# Side-chain changes in a minibinder against a bacterial TNase-like protein

The target is a bacterial TNase-like domain-containing protein, modelled with this sequence: MARKEKVTKVIDGDSFMTNRRKHPVRIANVDTPEKGQDGYGDAKKALQDLIGGQEVTIDTKARDRYNRSVANVKIGNKSVSKIMKKFEK

The starting design is a 68-residue minibinder: QDLNLSPAVLARAARRRGEEALRYFRNIAEDAAENGMGFSEQEISMFREMLARDAELRAEFLRVRAAQ

The site combines nonpolar surface from target Ile11, Met17, Pro24 and Tyr66 with many basic side chains, including Lys9, Lys22, Lys35, Lys44, Arg65 and Arg68. The binder meets it mainly with its second and third helices. All structures and effects described here come from computation, and none has been measured. Each variant is built on, and compared with, the best design so far, called the working design.

## 1. Y24P

With Y24P, predicted affinity is essentially neither raised nor lowered. In helix 2, the binder's tyrosine lies against target Ile11, Pro24 and Arg68, and proline reaches the same residues. A compact nonpolar ring apparently serves about as well as the aromatic one. The starting design is retained.

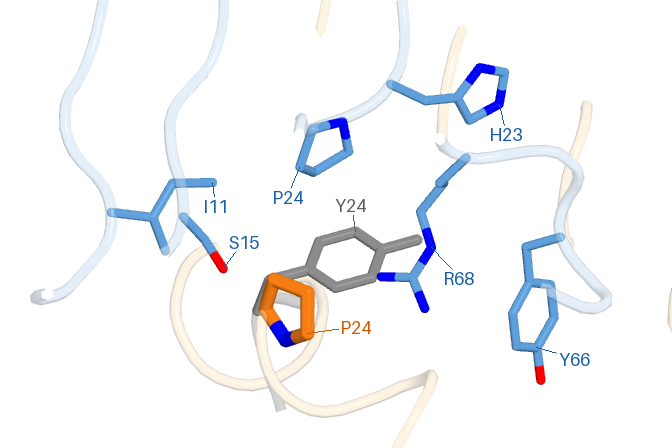
Y24P, with the old side chain in gray, the new one in orange and target residues, including Ile11, Pro24 and Arg68, in blue. Here and below, any dashes link polar atoms that lie close in one sampled model; the discussion ignores those that don't recur across predictions.

## 2. R17L, A21P, Y24A and E49D

Together, R17L, A21P, Y24A and E49D are predicted to be highly detrimental to binding. In the working design, binder Arg17 sits near the like charge of target Arg65, Ala21 touches target Arg65 and Tyr66, Tyr24 covers the patch around target Ile11, and Glu49 bonds to target Lys22 and His23. The variant cannot be placed reliably, so its contacts are unknown and no single change can be blamed.

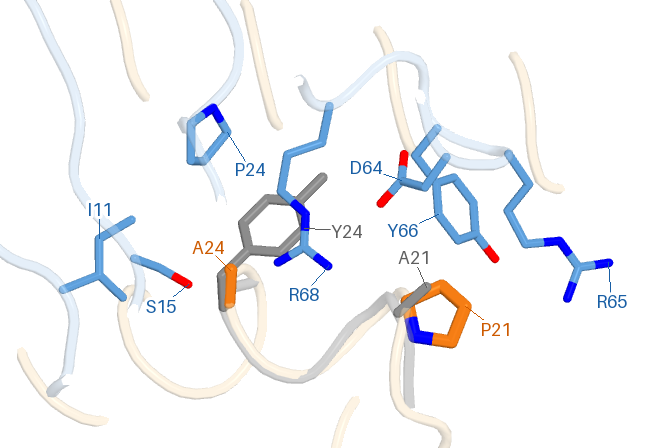
Y24A and A21P, overlaid on the working design's pose near target Ile11, Pro24, Arg65 and Tyr66.

## 3. L3I, Y24P, S45E and E49D

The computed consequence of L3I, Y24P, S45E and E49D is a gain in binding. Binder residue 3 has no steady target contact in either form, and the new proline still meets target Ile11 and Arg68. In helix 3, Glu45 only grazes target Lys22, to which serine made a hydrogen bond, while the shorter Asp49 keeps the salt bridge to that lysine and the hydrogen bond to target His23.

Elsewhere, binder Phe25 settles against target Pro24 and Tyr66, and binder Glu19 gains a hydrogen bond to that tyrosine. Helix 2 may therefore be better seated, although the credit cannot be divided. All four changes enter the working design.

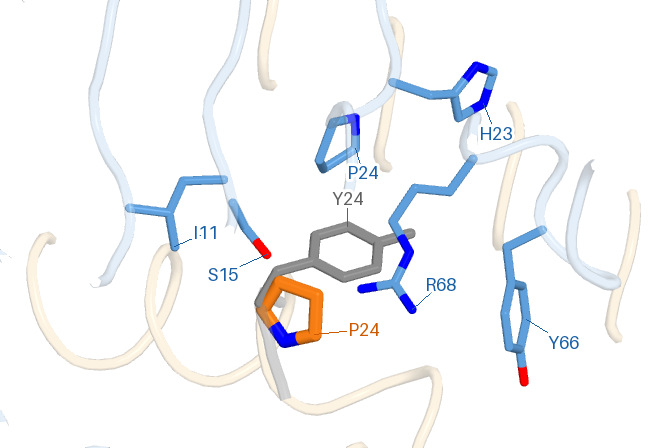
Y24P beside target Ile11, Pro24 and Arg68.

## 4. E34F

Modelling suggests that E34F greatly loosens binding. Binder Glu34, in helix 2, forms a salt bridge with target Lys35, which phenylalanine cannot reproduce. No dependable complex emerges, plausibly because a charge pair is exchanged for a bulky hydrophobic group at a polar spot. Glutamate stays.

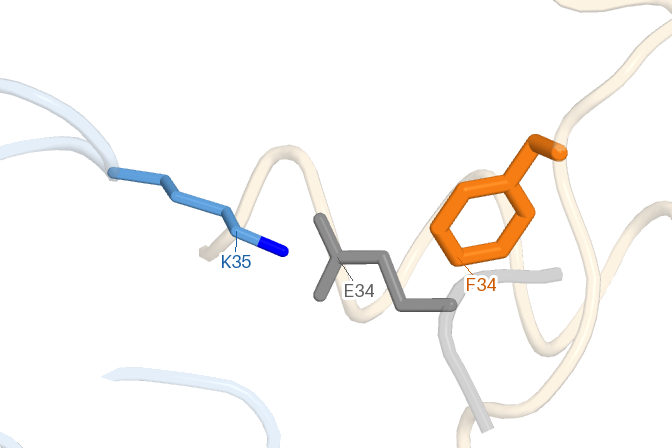
E34F, overlaid on the working design's pose beside target Lys35.

## 5. Q42I

If Q42I is applied, binding is expected to fall sharply. Binder Gln42, in helix 3, rests on target Met17 and hydrogen-bonds to the backbone of target Thr18 and Arg21. Isoleucine has no polar group for those bonds, which may explain why the variant finds no convincing position on the target. Glutamine is kept.

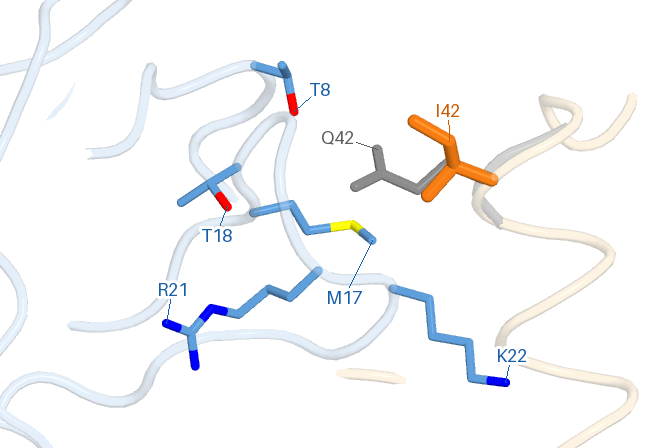
Q42I, overlaid on the working design's pose near target Met17, Thr18 and Arg21.

## 6. F25Y

With F25Y, predicted affinity is raised. The ring in helix 2 keeps its contacts with target Pro24 and Tyr66, and now also touches and hydrogen-bonds to target His23. The added hydroxyl appears to supply a polar bond without sacrificing packing, although binder Glu19 loses its hydrogen bond to target Tyr66. Tyr25 is carried forward.

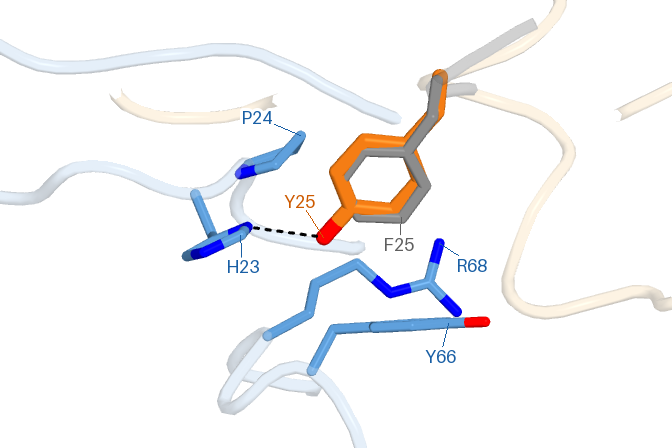
F25Y among target His23, Pro24, Tyr66 and Arg68.

## 7. A21P, P24S, N27A and A55P

The combination of A21P, P24S, N27A and A55P is predicted to harm binding severely. Beforehand, binder Ala21 touches target Tyr66, binder Pro24 covers the patch around target Ile11, and binder Asn27 hydrogen-bonds to target Asp12; binder Ala55 has no steady contact. The new arrangement is too uncertain to read. Lost packing, a lost hydrogen bond or backbone strain could each contribute, and the set is discarded.

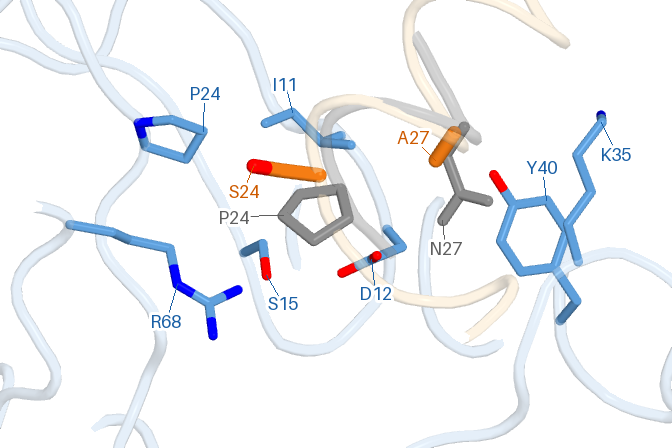
N27A and P24S, overlaid on the working design's pose near target Ile11, Asp12, Pro24 and Lys35.

## 8. L22G

For L22G, the computed result is a large loss of binding. Binder Leu22 lies against target Tyr66, whereas the glycine variant has no well-defined placement. Glycine removes the nonpolar side chain and favors helices poorly, so both the contact and helix 2 itself may suffer. Leucine remains.

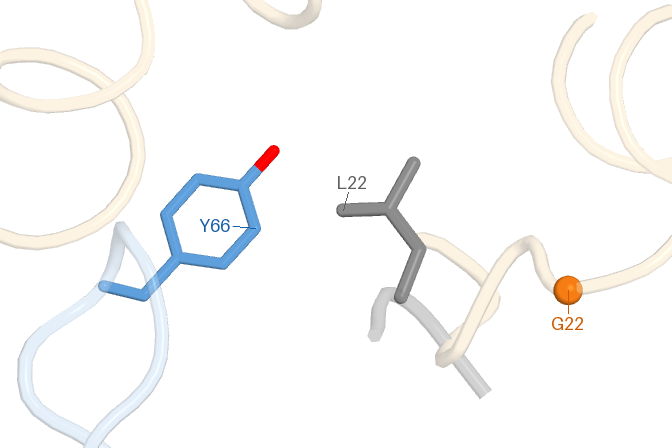
L22G, overlaid on the working design's pose beside target Tyr66.

## 9. R65A

The modelled complex suggests that R65A leaves binding about the same. Binder position 65, in helix 4, makes no lasting target contact with either side chain, consistent with this tolerance. Binder Asn27 trades its hydrogen bond to target Asp12 for one to Tyr40 and a contact with Ile11, without evident benefit. The change is not adopted.

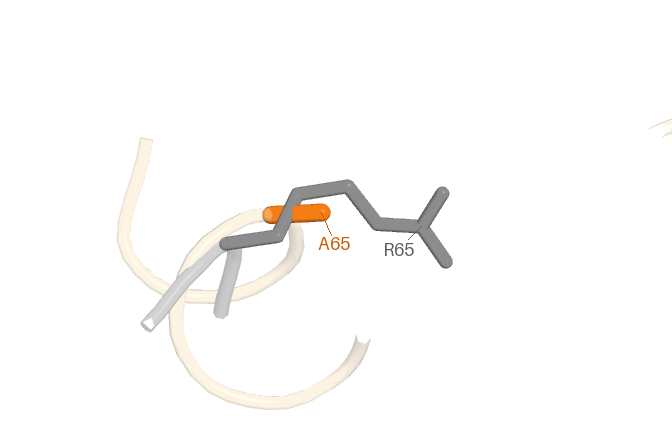
R65A on the binder, with no target residue close enough to draw.

## 10. S40T

If S40T is applied, predicted binding stays roughly flat. Neither serine nor threonine engages the target steadily from this binder loop, so the extra methyl group seems to have little to act on. The working design keeps serine.

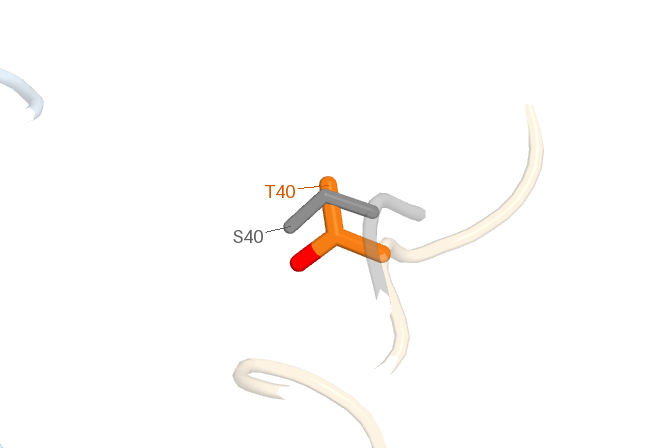
S40T, with no target residue within drawing range.

## 11. A55P

With A55P alone, computed affinity rises. Neither residue makes a steady target contact, but position 55 begins helix 4, where proline is often well accommodated and may stiffen the junction with the preceding loop. Elsewhere, binder Glu20 gains a salt bridge to target Arg26, and binder Arg23 and Asn27 hydrogen-bond to the target backbone at Thr32 and Ile11, respectively. Asn27 also lets go of target Asp12 and Lys35.

The benefit is presumably indirect, and it suggests that the loss in variant 7 involves the accompanying changes. Pro55 joins the working design.

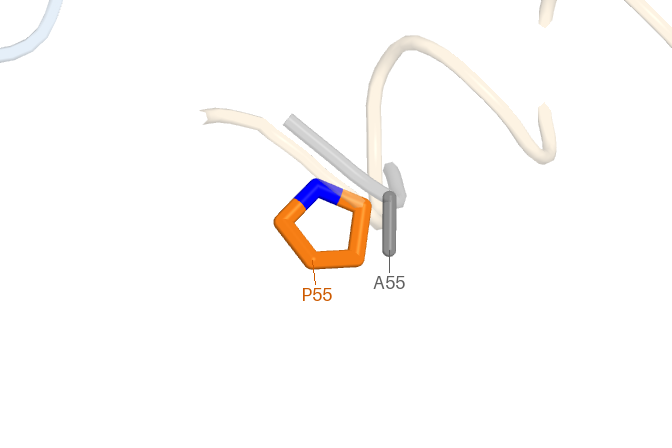
A55P, with no target residue near enough to be shown.

## 12. L22Y, Y25Q, R26K and M46E

Applied together, L22Y, Y25Q, R26K and M46E are predicted to be strongly detrimental to binding. Binder Leu22 and Tyr25 both contact target Tyr66, binder Arg26 pairs with target Glu34, and binder Met46 lies across target Met17, Lys22, His23 and Pro24. No trustworthy complex is obtained for the variant, which is set aside. Placing a charge in the methionine's niche and removing the ring at position 25 are plausible causes, but neither is isolated.

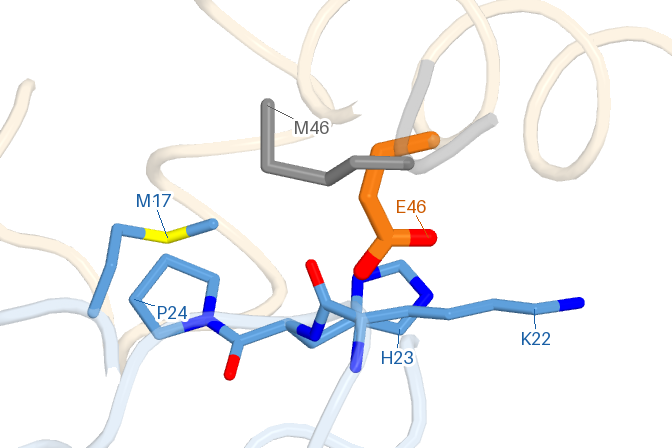
M46E, overlaid on the working design's pose among target Met17, Lys22, His23 and Pro24.

## 13. I3L

The change I3L, which restores the starting residue, brings a predicted gain in binding. This loop position has no steady target contact before or after. The backbone of binder Arg53 gains a hydrogen bond to target Arg65, but the contacts do not explain how residue 3 acts. Leu3 is carried forward, and the gain in variant 3 probably comes from its other changes.

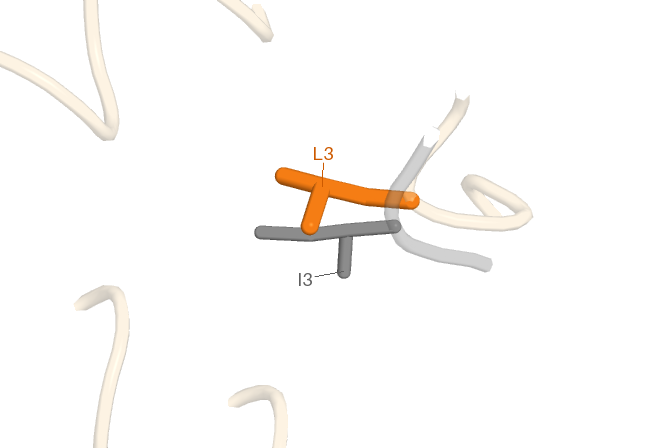
I3L, with no target residue close enough to appear.

## 14. D54Q

The model suggests that D54Q loosens binding. Binder Asp54, in the loop after helix 3, lies against target Arg65 and Tyr66, forming a salt bridge with the first and a hydrogen bond with the second. Glutamine still touches Tyr66 and bonds to the backbone of Arg65, but loses both original polar interactions. Binder Glu20 also loses its salt bridges to target Arg26 and Arg68. Either the missing charge or the extra length could be responsible, and aspartate is retained.

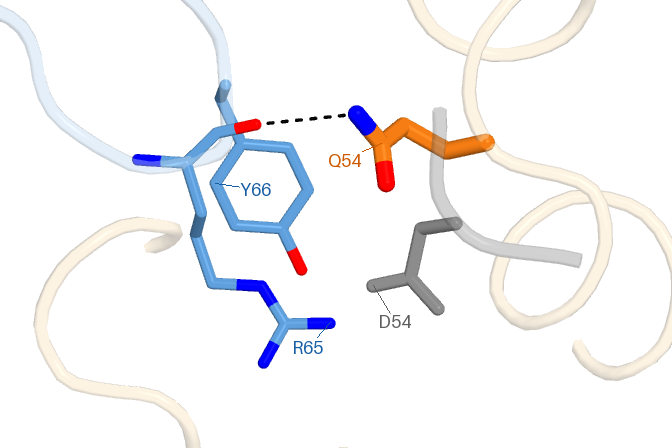
D54Q beside target Arg65 and Tyr66.

## 15. D54N

If D54N is applied, binding is expected to go down. Asparagine keeps contact with target Tyr66 but forms neither the hydrogen bond to it nor the salt bridge to target Arg65, and binder Glu20 again parts from target Arg26. Because asparagine nearly matches aspartate in size, the two amide variants together point to the negative charge as the useful property. Asp54 stays.

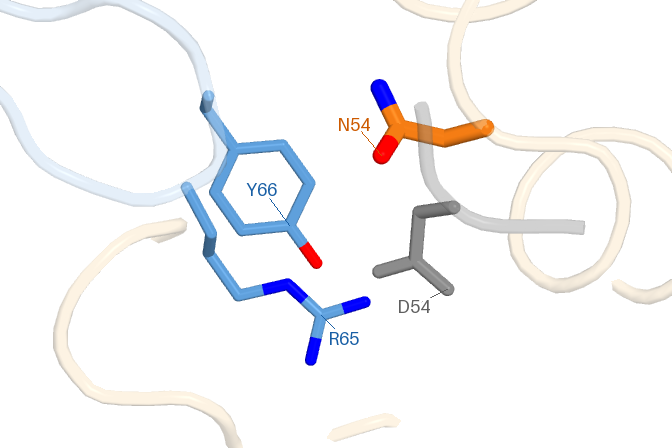
D54N next to target Arg65 and Tyr66.

## 16. A21V, E34Q, Q42R and D49F

With A21V, E34Q, Q42R and D49F, predicted affinity is greatly lowered. Binder Val21 keeps alanine's contacts with target Asp64 and Tyr66, while binder Gln34 offers target Lys35 a hydrogen bond in place of a salt bridge. Binder Arg42 still bonds to the backbone of target Thr18 and now touches Lys22, but gives up Met17 and Arg21. Binder Phe49 spreads over target His23, Tyr66 and Asn67 without aspartate's hydrogen bond to the histidine.

Removing two acids and adding a base probably suits this basic surface poorly, although the individual effects are unresolved. The working design is unchanged.

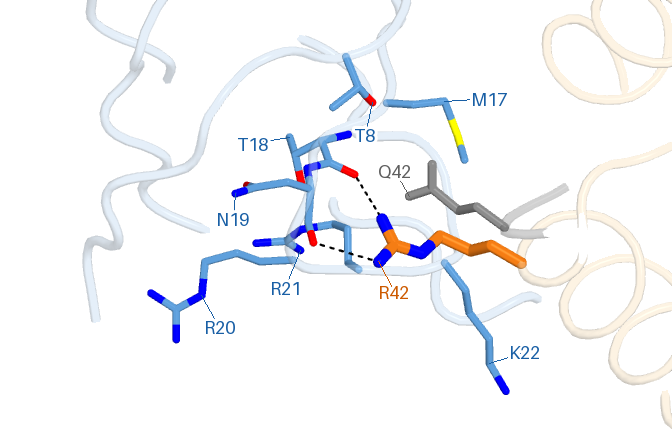
Q42R near target Met17, Thr18, Arg21 and Lys22.

## 17. P24Y, Q42E, D49M and D54W

The set P24Y, Q42E, D49M and D54W is predicted to be very damaging to binding, and its complex cannot be modelled with confidence. It replaces the binder side chains that bond to the target backbone (Gln42), to target His23 (Asp49) and to target Arg65 and Tyr66 (Asp54). Tyrosine and proline at binder position 24 perform alike in variant 1, so the other three changes are the likelier causes. None is kept.

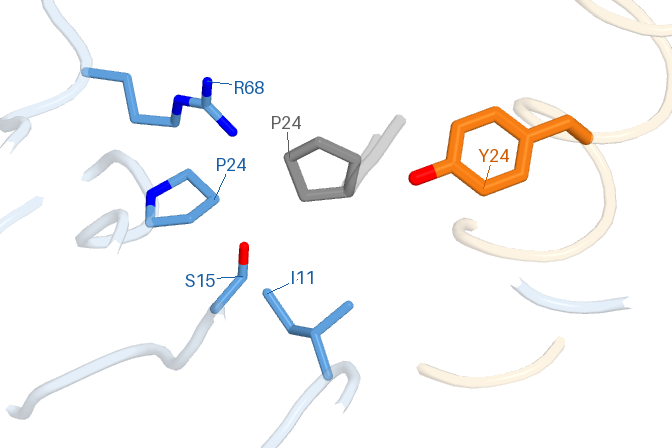
P24Y, overlaid on the working design's pose near target Ile11, Pro24 and Arg68.

## 18. A21L, P24A, I28V and R53Y

The computed consequence of A21L, P24A, I28V and R53Y is a large loss of binding. In the working design, binder Pro24 and Ile28 both meet target Ile11, binder Ala21 sits against target Asp64 and Tyr66, and binder Arg53 runs along target Arg65, Tyr66 and Asn67. The changes may thin the packing at Ile11 while crowding the Tyr66 region, but without a reliable structure this remains conjecture.

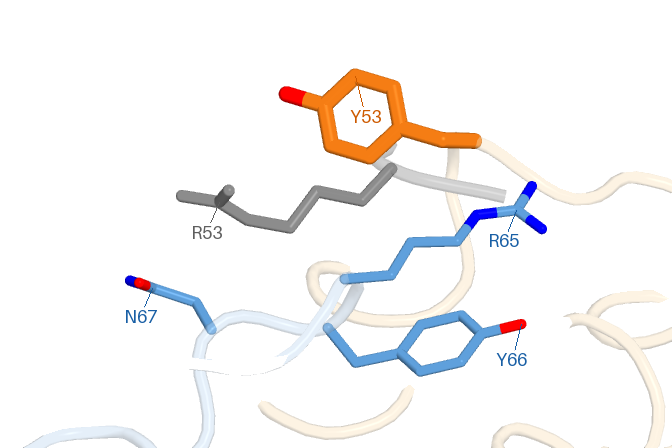
R53Y beside target Arg65, Tyr66 and Asn67.

## The preferred design and the needs of the site

Variant 13 is the best of the series and is predicted to bind far better than the starting design. It differs from the start by Y24P, F25Y, S45E, E49D and A55P: QDLNLSPAVLARAARRRGEEALRPYRNIAEDAAENGMGFSEQEIEMFRDMLARDPELRAEFLRVRAAQ

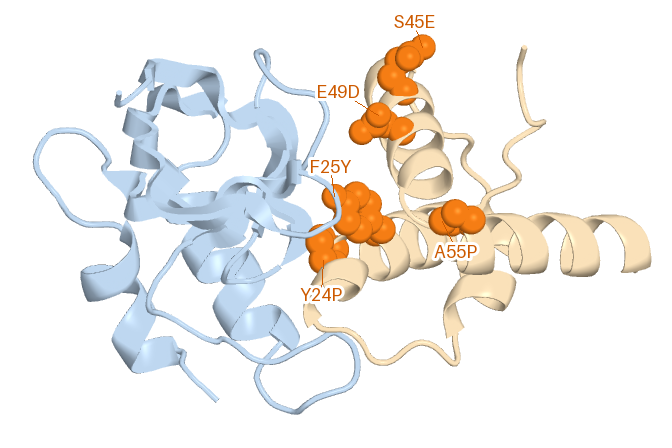
The final complex, with the target in pale blue, the binder in pale orange and the side chains that differ from the start as orange spheres.

The predictions favor a binder with a closely packed, largely nonpolar center. Binder Pro24 and Ile28 cover target Ile11, binder Met46 spans target Met17 and Lys22 to Pro24, and binder Ala21, Leu22, Met50 and Arg53 surround target Tyr66. Binder position 24 accepts proline or tyrosine in the starting context, whereas position 25 does better with tyrosine than phenylalanine, apparently by bonding to target His23.

Around this center, the models favor specific polar partners: binder Glu34 for target Lys35, binder Asp54 for target Arg65 and Tyr66, and binder Gln42 for the target backbone at Thr18 and Arg21. The binder's Glu20, Asp31 and Glu43 pair with further basic residues, and its Asp49 bonds to target His23, although none is tested alone. Away from the interface, binder Leu3 and Pro55 are preferred, while the changes tried at positions 40 and 65 matter little. The predictions argue against neutralizing Asp54, placing hydrophobic side chains at positions 34 or 42, and stripping Leu22 down to glycine.